The binder, a nanobody, covers a patch of helices and connecting loops on an ArsR/SmtB family transcription factor from Neorhizobium galegae. This surface mixes charged side chains with nonpolar ones such as methionine and leucine. All structures and effects on binding here are computed estimates, and none has been measured.

Target sequence: MTREFTFNAEKALARLELMSHPARYQVLEMVSGRELDVKTLVAAVGLKQSALSQHLKKLRDAGLVETRRDRQTIFYSCRDEAVGKILKTLSSLRSLRRIRS

Starting nanobody: QVQLQESGGGLVQAGGSLRLSCAASGTSGGFKSMGWYRQAPGKEREFVATIVLSGTTAYADSVKGRFTISRDNAKNTVYLQMNSLKPEDTAVYYCAVQLWDNPFKYYWGQGTQVTVSS

Residues are numbered sequentially along each chain, without an antibody numbering scheme. Each step mutates the reference, meaning the best design so far, and is compared with it.

## Step 1: F104N

How does F104N, in CDR3, stack up against the reference on predicted binding? Roughly level. The binder's Phe104 rests against the target's Gly33 and Arg79, while the smaller, polar asparagine only grazes Gly33. The ring's contacts seem dispensable in this setting, but removing them gains nothing, and the starting design remains the reference.

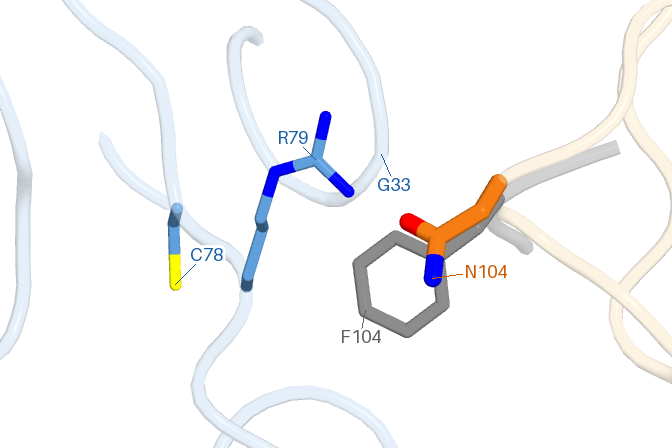
F104N beside the target's Gly33, Cys78 and Arg79, with the old side chain gray, the new one orange and target residues blue. These views use one predicted model apiece and draw its polar contacts as dashes; the text goes by what most predictions agree on, which may be fewer bonds.

## Step 2: S33I and T56Q

Is predicted binding diminished by S33I in CDR1 together with T56Q in CDR2? Yes, greatly. In the reference, the binder's Ser33 hydrogen-bonds to the target's Arg34, and its Thr56 bonds to the target's Gln26 while lying against Met30. The variant cannot be placed reliably on the target. Isoleucine lacks a hydroxyl and glutamine is longer than threonine, but their effects cannot be separated. Both are dropped.

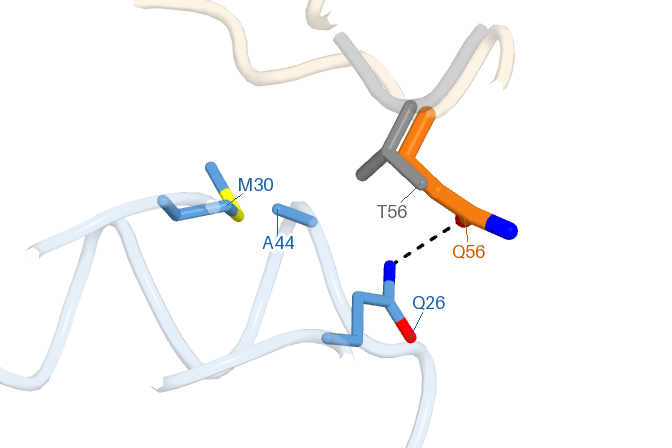
T56Q with the target's Gln26, Met30 and Ala44.

## Step 3: S54N

Does S54N, in CDR2, improve predicted binding? No, it is a large regression. The binder's Ser54 holds the target's Glu29 through both backbone and side chain, and with asparagine no dependable complex emerges. Asparagine can also donate hydrogen bonds, so serine's short reach may be what matters. Serine stays.

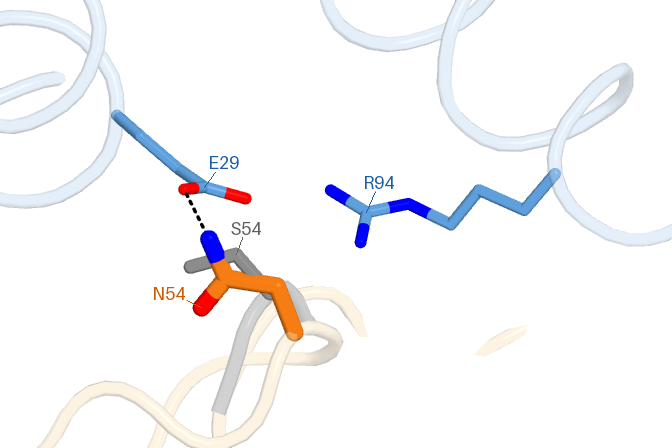
S54N near the target's Glu29 and Arg94.

## Step 4: S33H

Where does S33H stand against the reference in modelled binding? Ahead of it. The binder's Ser33 bonds to the target's Arg34, whereas histidine lies against Arg34 and Met30 and bonds to the backbone of the target's Ser32.

Elsewhere, the binder's Phe47 reaches the target's Thr40, its Phe104 forms a backbone bond with Gly33, and its Lys32 trades a bond to Glu29's backbone for one to Ser32. The binder's Gln98 and Tyr106 lose their bonds to Arg34. The added contacts may outweigh these losses, and S33H is carried forward.

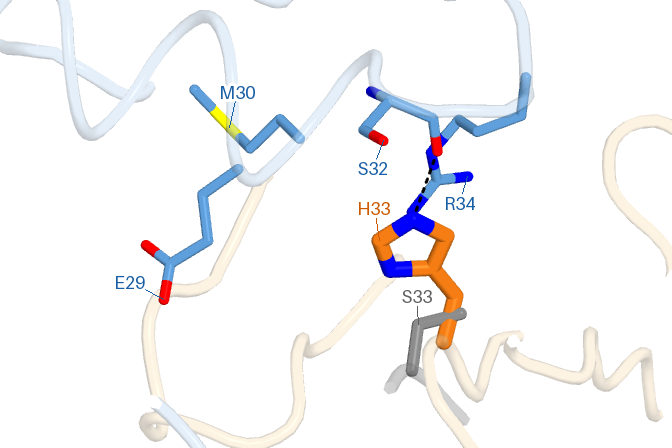
S33H among the target's Glu29, Met30, Ser32 and Arg34.

## Step 5: P103I

Does P103I, in CDR3, diminish expected binding? Yes. The binder's Pro103 only brushes the target's Gly33, while isoleucine settles against Gly84. The binder's His33 and Tyr106 gain contacts with the target's Arg34, but its Phe104 loses touch with Arg34 and the Gly33 backbone, and its Lys32 loses a bond to Ser32. Proline restricts the backbone and may help shape this loop, so it is kept.

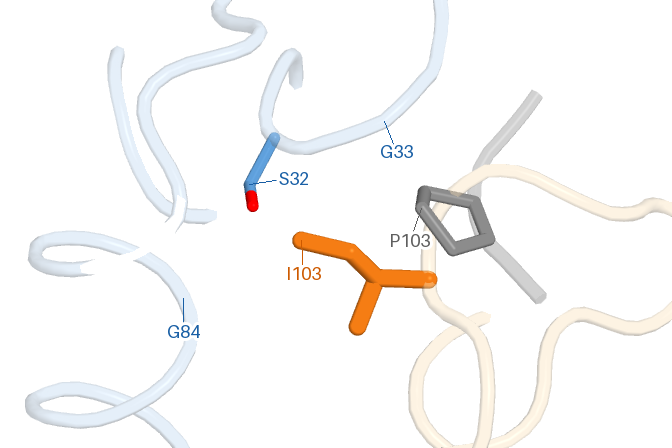
P103I with the target's Ser32, Gly33 and Gly84.

## Step 6: V52L

Is V52L, in CDR2, a predicted improvement? No, a major regression. The binder's Val52 fits against the target's Glu29 and Met30, and the leucine variant has no trustworthy placement. Both side chains are nonpolar, which suggests that leucine's extra length or different branching is the trouble. Valine remains.

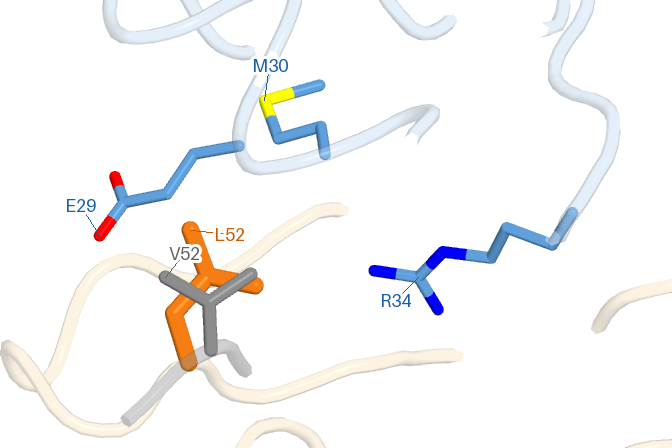
V52L beside the target's Glu29, Met30 and Arg34.

## Step 7: S54R

How does S54R compare with the reference on computed binding? Far behind it. The binder's Ser54 hydrogen-bonds to the target's Glu29. Arginine could in principle pair with that carboxylate, yet the model finds no convincing arrangement. As with asparagine, size is a plausible obstacle, and the mutation is discarded.

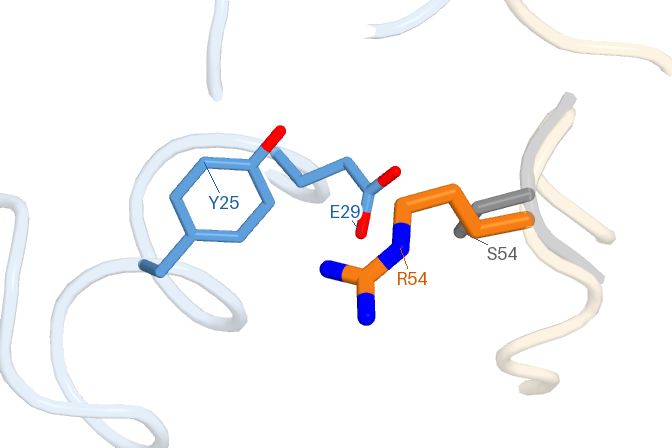
S54R near the target's Tyr25 and Glu29.

## Step 8: S54E

Is modelled binding weakened by S54E? Yes, severely. Glutamate replaces the binder's hydroxyl that bonds to the target's Glu29, and the docking becomes uncertain. Like charges may repel, but neutral and positive replacements also fare badly, so the shared explanation is probably a need for a small hydrogen-bond donor. The reference is unchanged.

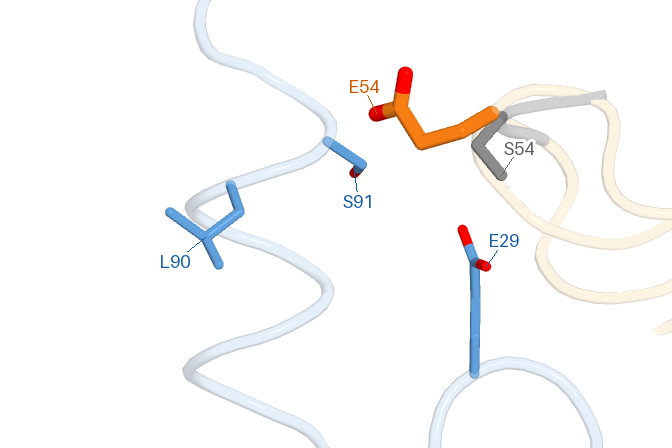
S54E, laid onto the earlier design's pose, with the target's Glu29, Leu90 and Ser91.

## Step 9: T56R

Does T56R represent an improvement in predicted binding? No, a regression. In this reference the binder's Thr56 bonds to the target's Glu29 and touches Met30. Arginine keeps the Met30 contact and bonds instead to the target's Gln26 and the backbone of Ala44.

The binder's Asp61 gains a salt bridge to the target's Lys39, and its Tyr106 meets Arg34, but its Phe104 loses contacts with Gly33, Arg34 and Ser77. The contacts alone do not explain the decline. Arginine is not retained.

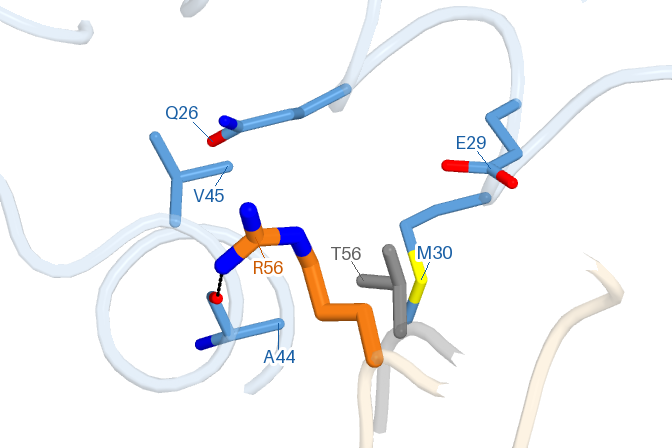
T56R among the target's Gln26, Glu29, Met30, Ala44 and Val45.

## Step 10: F104L

How does F104L measure up in expected binding? It falls far behind. The binder's Phe104 now lies across the target's Gly33, Arg34, Ser77 and Arg79, with a backbone bond to Gly33. Leucine leaves no credible binding position. Since asparagine is tolerated in the starting design, the ring may matter more alongside the binder's His33, or leucine's shape may fit poorly. Phenylalanine stays.

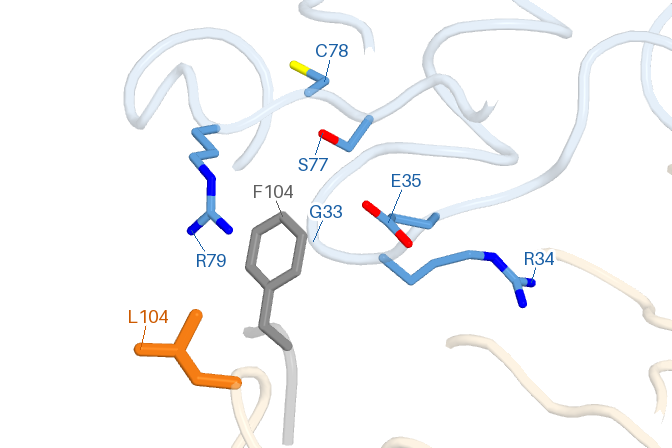
F104L, laid onto the earlier design's pose, with the target's Gly33, Arg34, Ser77 and Arg79.

## Step 11: T56A and Y106M

Is predicted binding diminished by T56A in CDR2 plus Y106M in CDR3? No, it is enhanced. Alanine gives up the binder's Thr56 bond to the target's Glu29 and only skims Gln26 and Met30. Methionine, like the tyrosine before it, makes faint contact with the target's Arg34.

The binder's Ala58 now meets the target's Met30 and its Asp61 pairs with Lys39, although its Phe104 loses the same contacts as with T56R. The nanobody may sit more closely against Met30, but neither mutation can be credited alone. Both enter the reference.

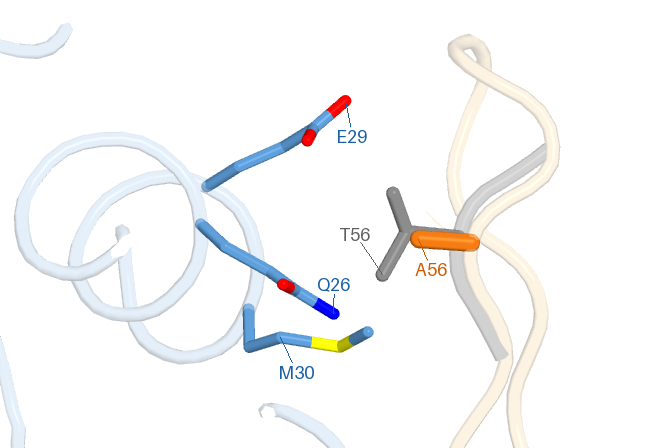
T56A with the target's Gln26, Glu29 and Met30.

## Step 12: A58L

Does A58L, in CDR2, make for better modelled binding? No, far worse. The binder's Ala58 touches the target's Met30, and with leucine the complex is no longer predicted with confidence. Where a methyl group already reaches the target, a larger side chain probably has no room. Alanine is kept.

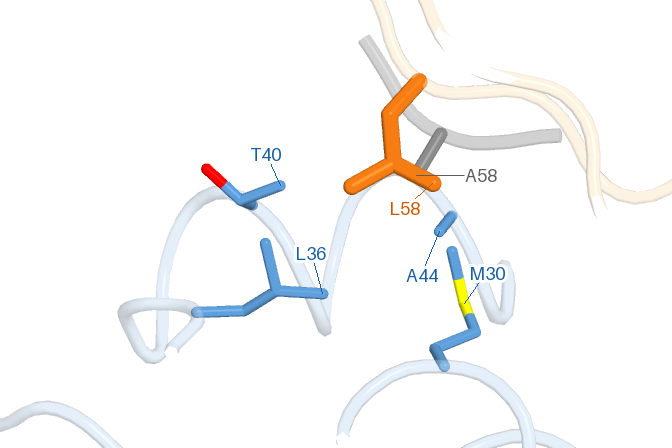
A58L beside the target's Met30, Leu36, Thr40 and Ala44.

## Step 13: T50S

How does T50S, in CDR2, stack up on predicted binding? Behind the reference. The binder's Thr50 both bonds to and presses against the target's Arg34, while serine hardly reaches it. The binder's Tyr37 picks up a bond to Arg34, but its Ala58 and Lys64 part from the target's Met30 and Ala43, respectively. Threonine's methyl group may help position its hydroxyl, and threonine remains.

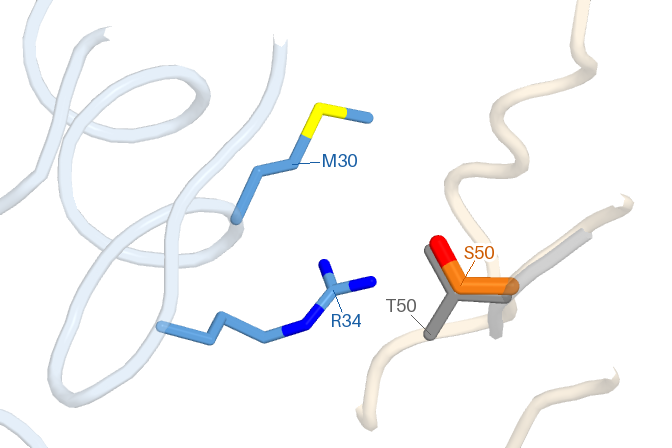
T50S near the target's Met30 and Arg34.

## Step 14: W100D

Does W100D, in CDR3, reduce computed binding? Yes, sharply. The binder's Trp100 lies on a target helix at Leu87 and Lys88, and the aspartate variant finds no reliable fit. A possible charge pair with Lys88 seems a poor substitute for a broad ring covering leucine and the lysine's hydrocarbon stem. Tryptophan stays.

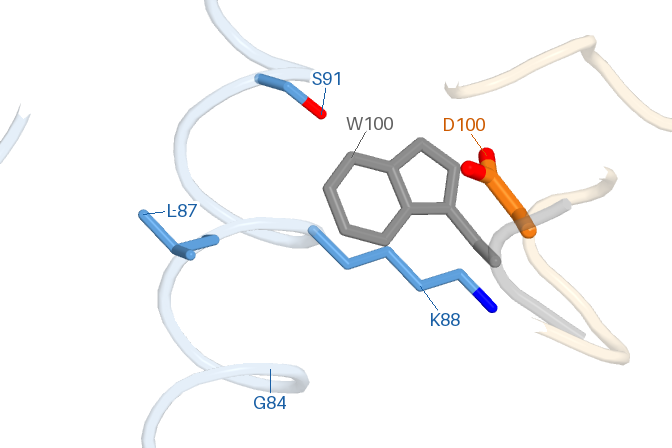
W100D with the target's Gly84, Leu87, Lys88 and Ser91.

## Step 15: L53K and A56G

Are L53K and A56G, both in CDR2, an improvement in expected binding? No, a large regression. The binder's Leu53 rests on the target's Ser91, whereas lysine only brushes Glu29, Ser91 and Arg94. Glycine retains just alanine's light touch on the target's Met30. Lost packing, positive charge near Arg94 or a looser loop could each contribute. Neither mutation is isolated, and neither is kept.

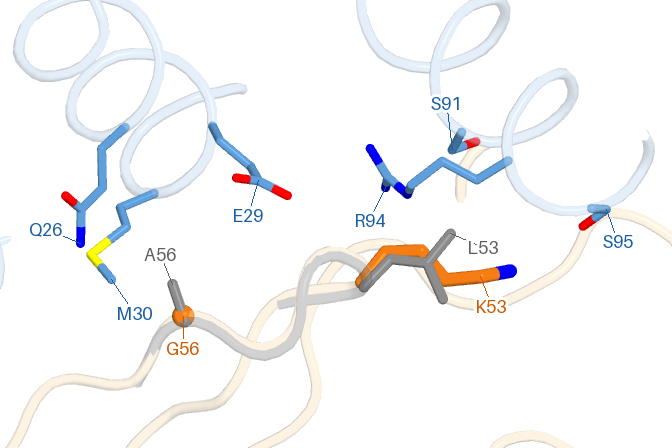
L53K and A56G with the target's Gln26, Glu29, Met30, Ser91 and Arg94.

## Step 16: H33S

Where does H33S stand in predicted binding? Ahead of the reference. The binder's His33 lies against the target's Arg34 and bonds to the Ser32 backbone, while serine bonds directly to Arg34. The binder's Gln98 regains bonds to Arg34 and the Ser32 backbone, and its Phe104 reaches the target's Glu81, though its Asp101 loses a salt bridge to Lys88.

This reverses step 4, yet both steps are predicted gains, suggesting that the better residue here depends on whether T56A and Y106M are present. Serine is carried forward.

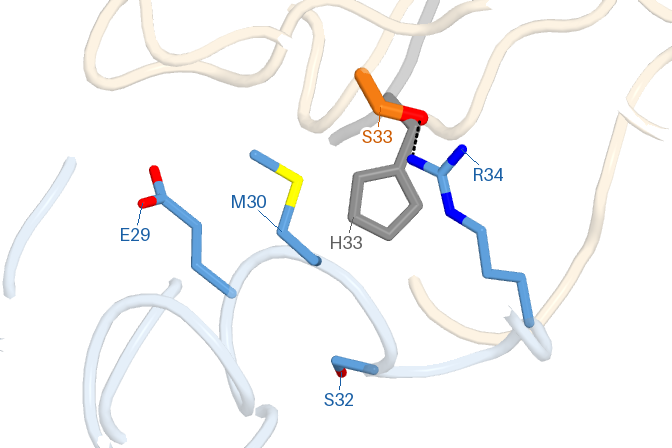
H33S among the target's Glu29, Met30, Ser32 and Arg34.

## What this target wants

The best design overall comes from step 16 and differs from the start only by T56A and Y106M. Its predicted binding is far better, and its interface is modelled with confidence.

Final nanobody: QVQLQESGGGLVQAGGSLRLSCAASGTSGGFKSMGWYRQAPGKEREFVATIVLSGATAYADSVKGRFTISRDNAKNTVYLQMNSLKPEDTAVYYCAVQLWDNPFKMYWGQGTQVTVSS

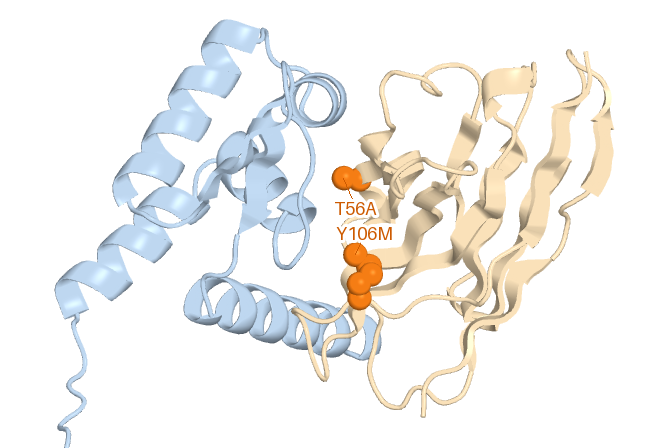
The whole final complex, with the target pale blue, the binder pale orange and side chains that differ from the start as orange spheres.

The predictions favor neutral hydrogen-bonding partners around the target's Arg34, supplied by the binder's Ser33, Thr50 and Gln98. Against the target's Glu29 and Met30 they favor compact residues: serine at 54, valine at 52 and alanine at 58. Alanine at 56 is favored together with methionine at 106.

Broader nonpolar side chains suit the neighboring surfaces, with the binder's Trp100 on the target's Leu87, Lys88 and Ser91, its Leu53 on Ser91, and its Phe104 near Gly33, Arg79 and Glu81. In the framework, the binder's Phe47 covers the target's Leu36 and Thr40, and its Asp61 pairs with Lys39, though neither is tested by mutation.

The predictions argue against enlarging binder positions 52, 54, 56 or 58, trimming Thr50, replacing Pro103 with isoleucine or Phe104 with leucine, and giving up Trp100 for a charge. A nearby opposite charge or an added contact does not by itself make a mutation favorable.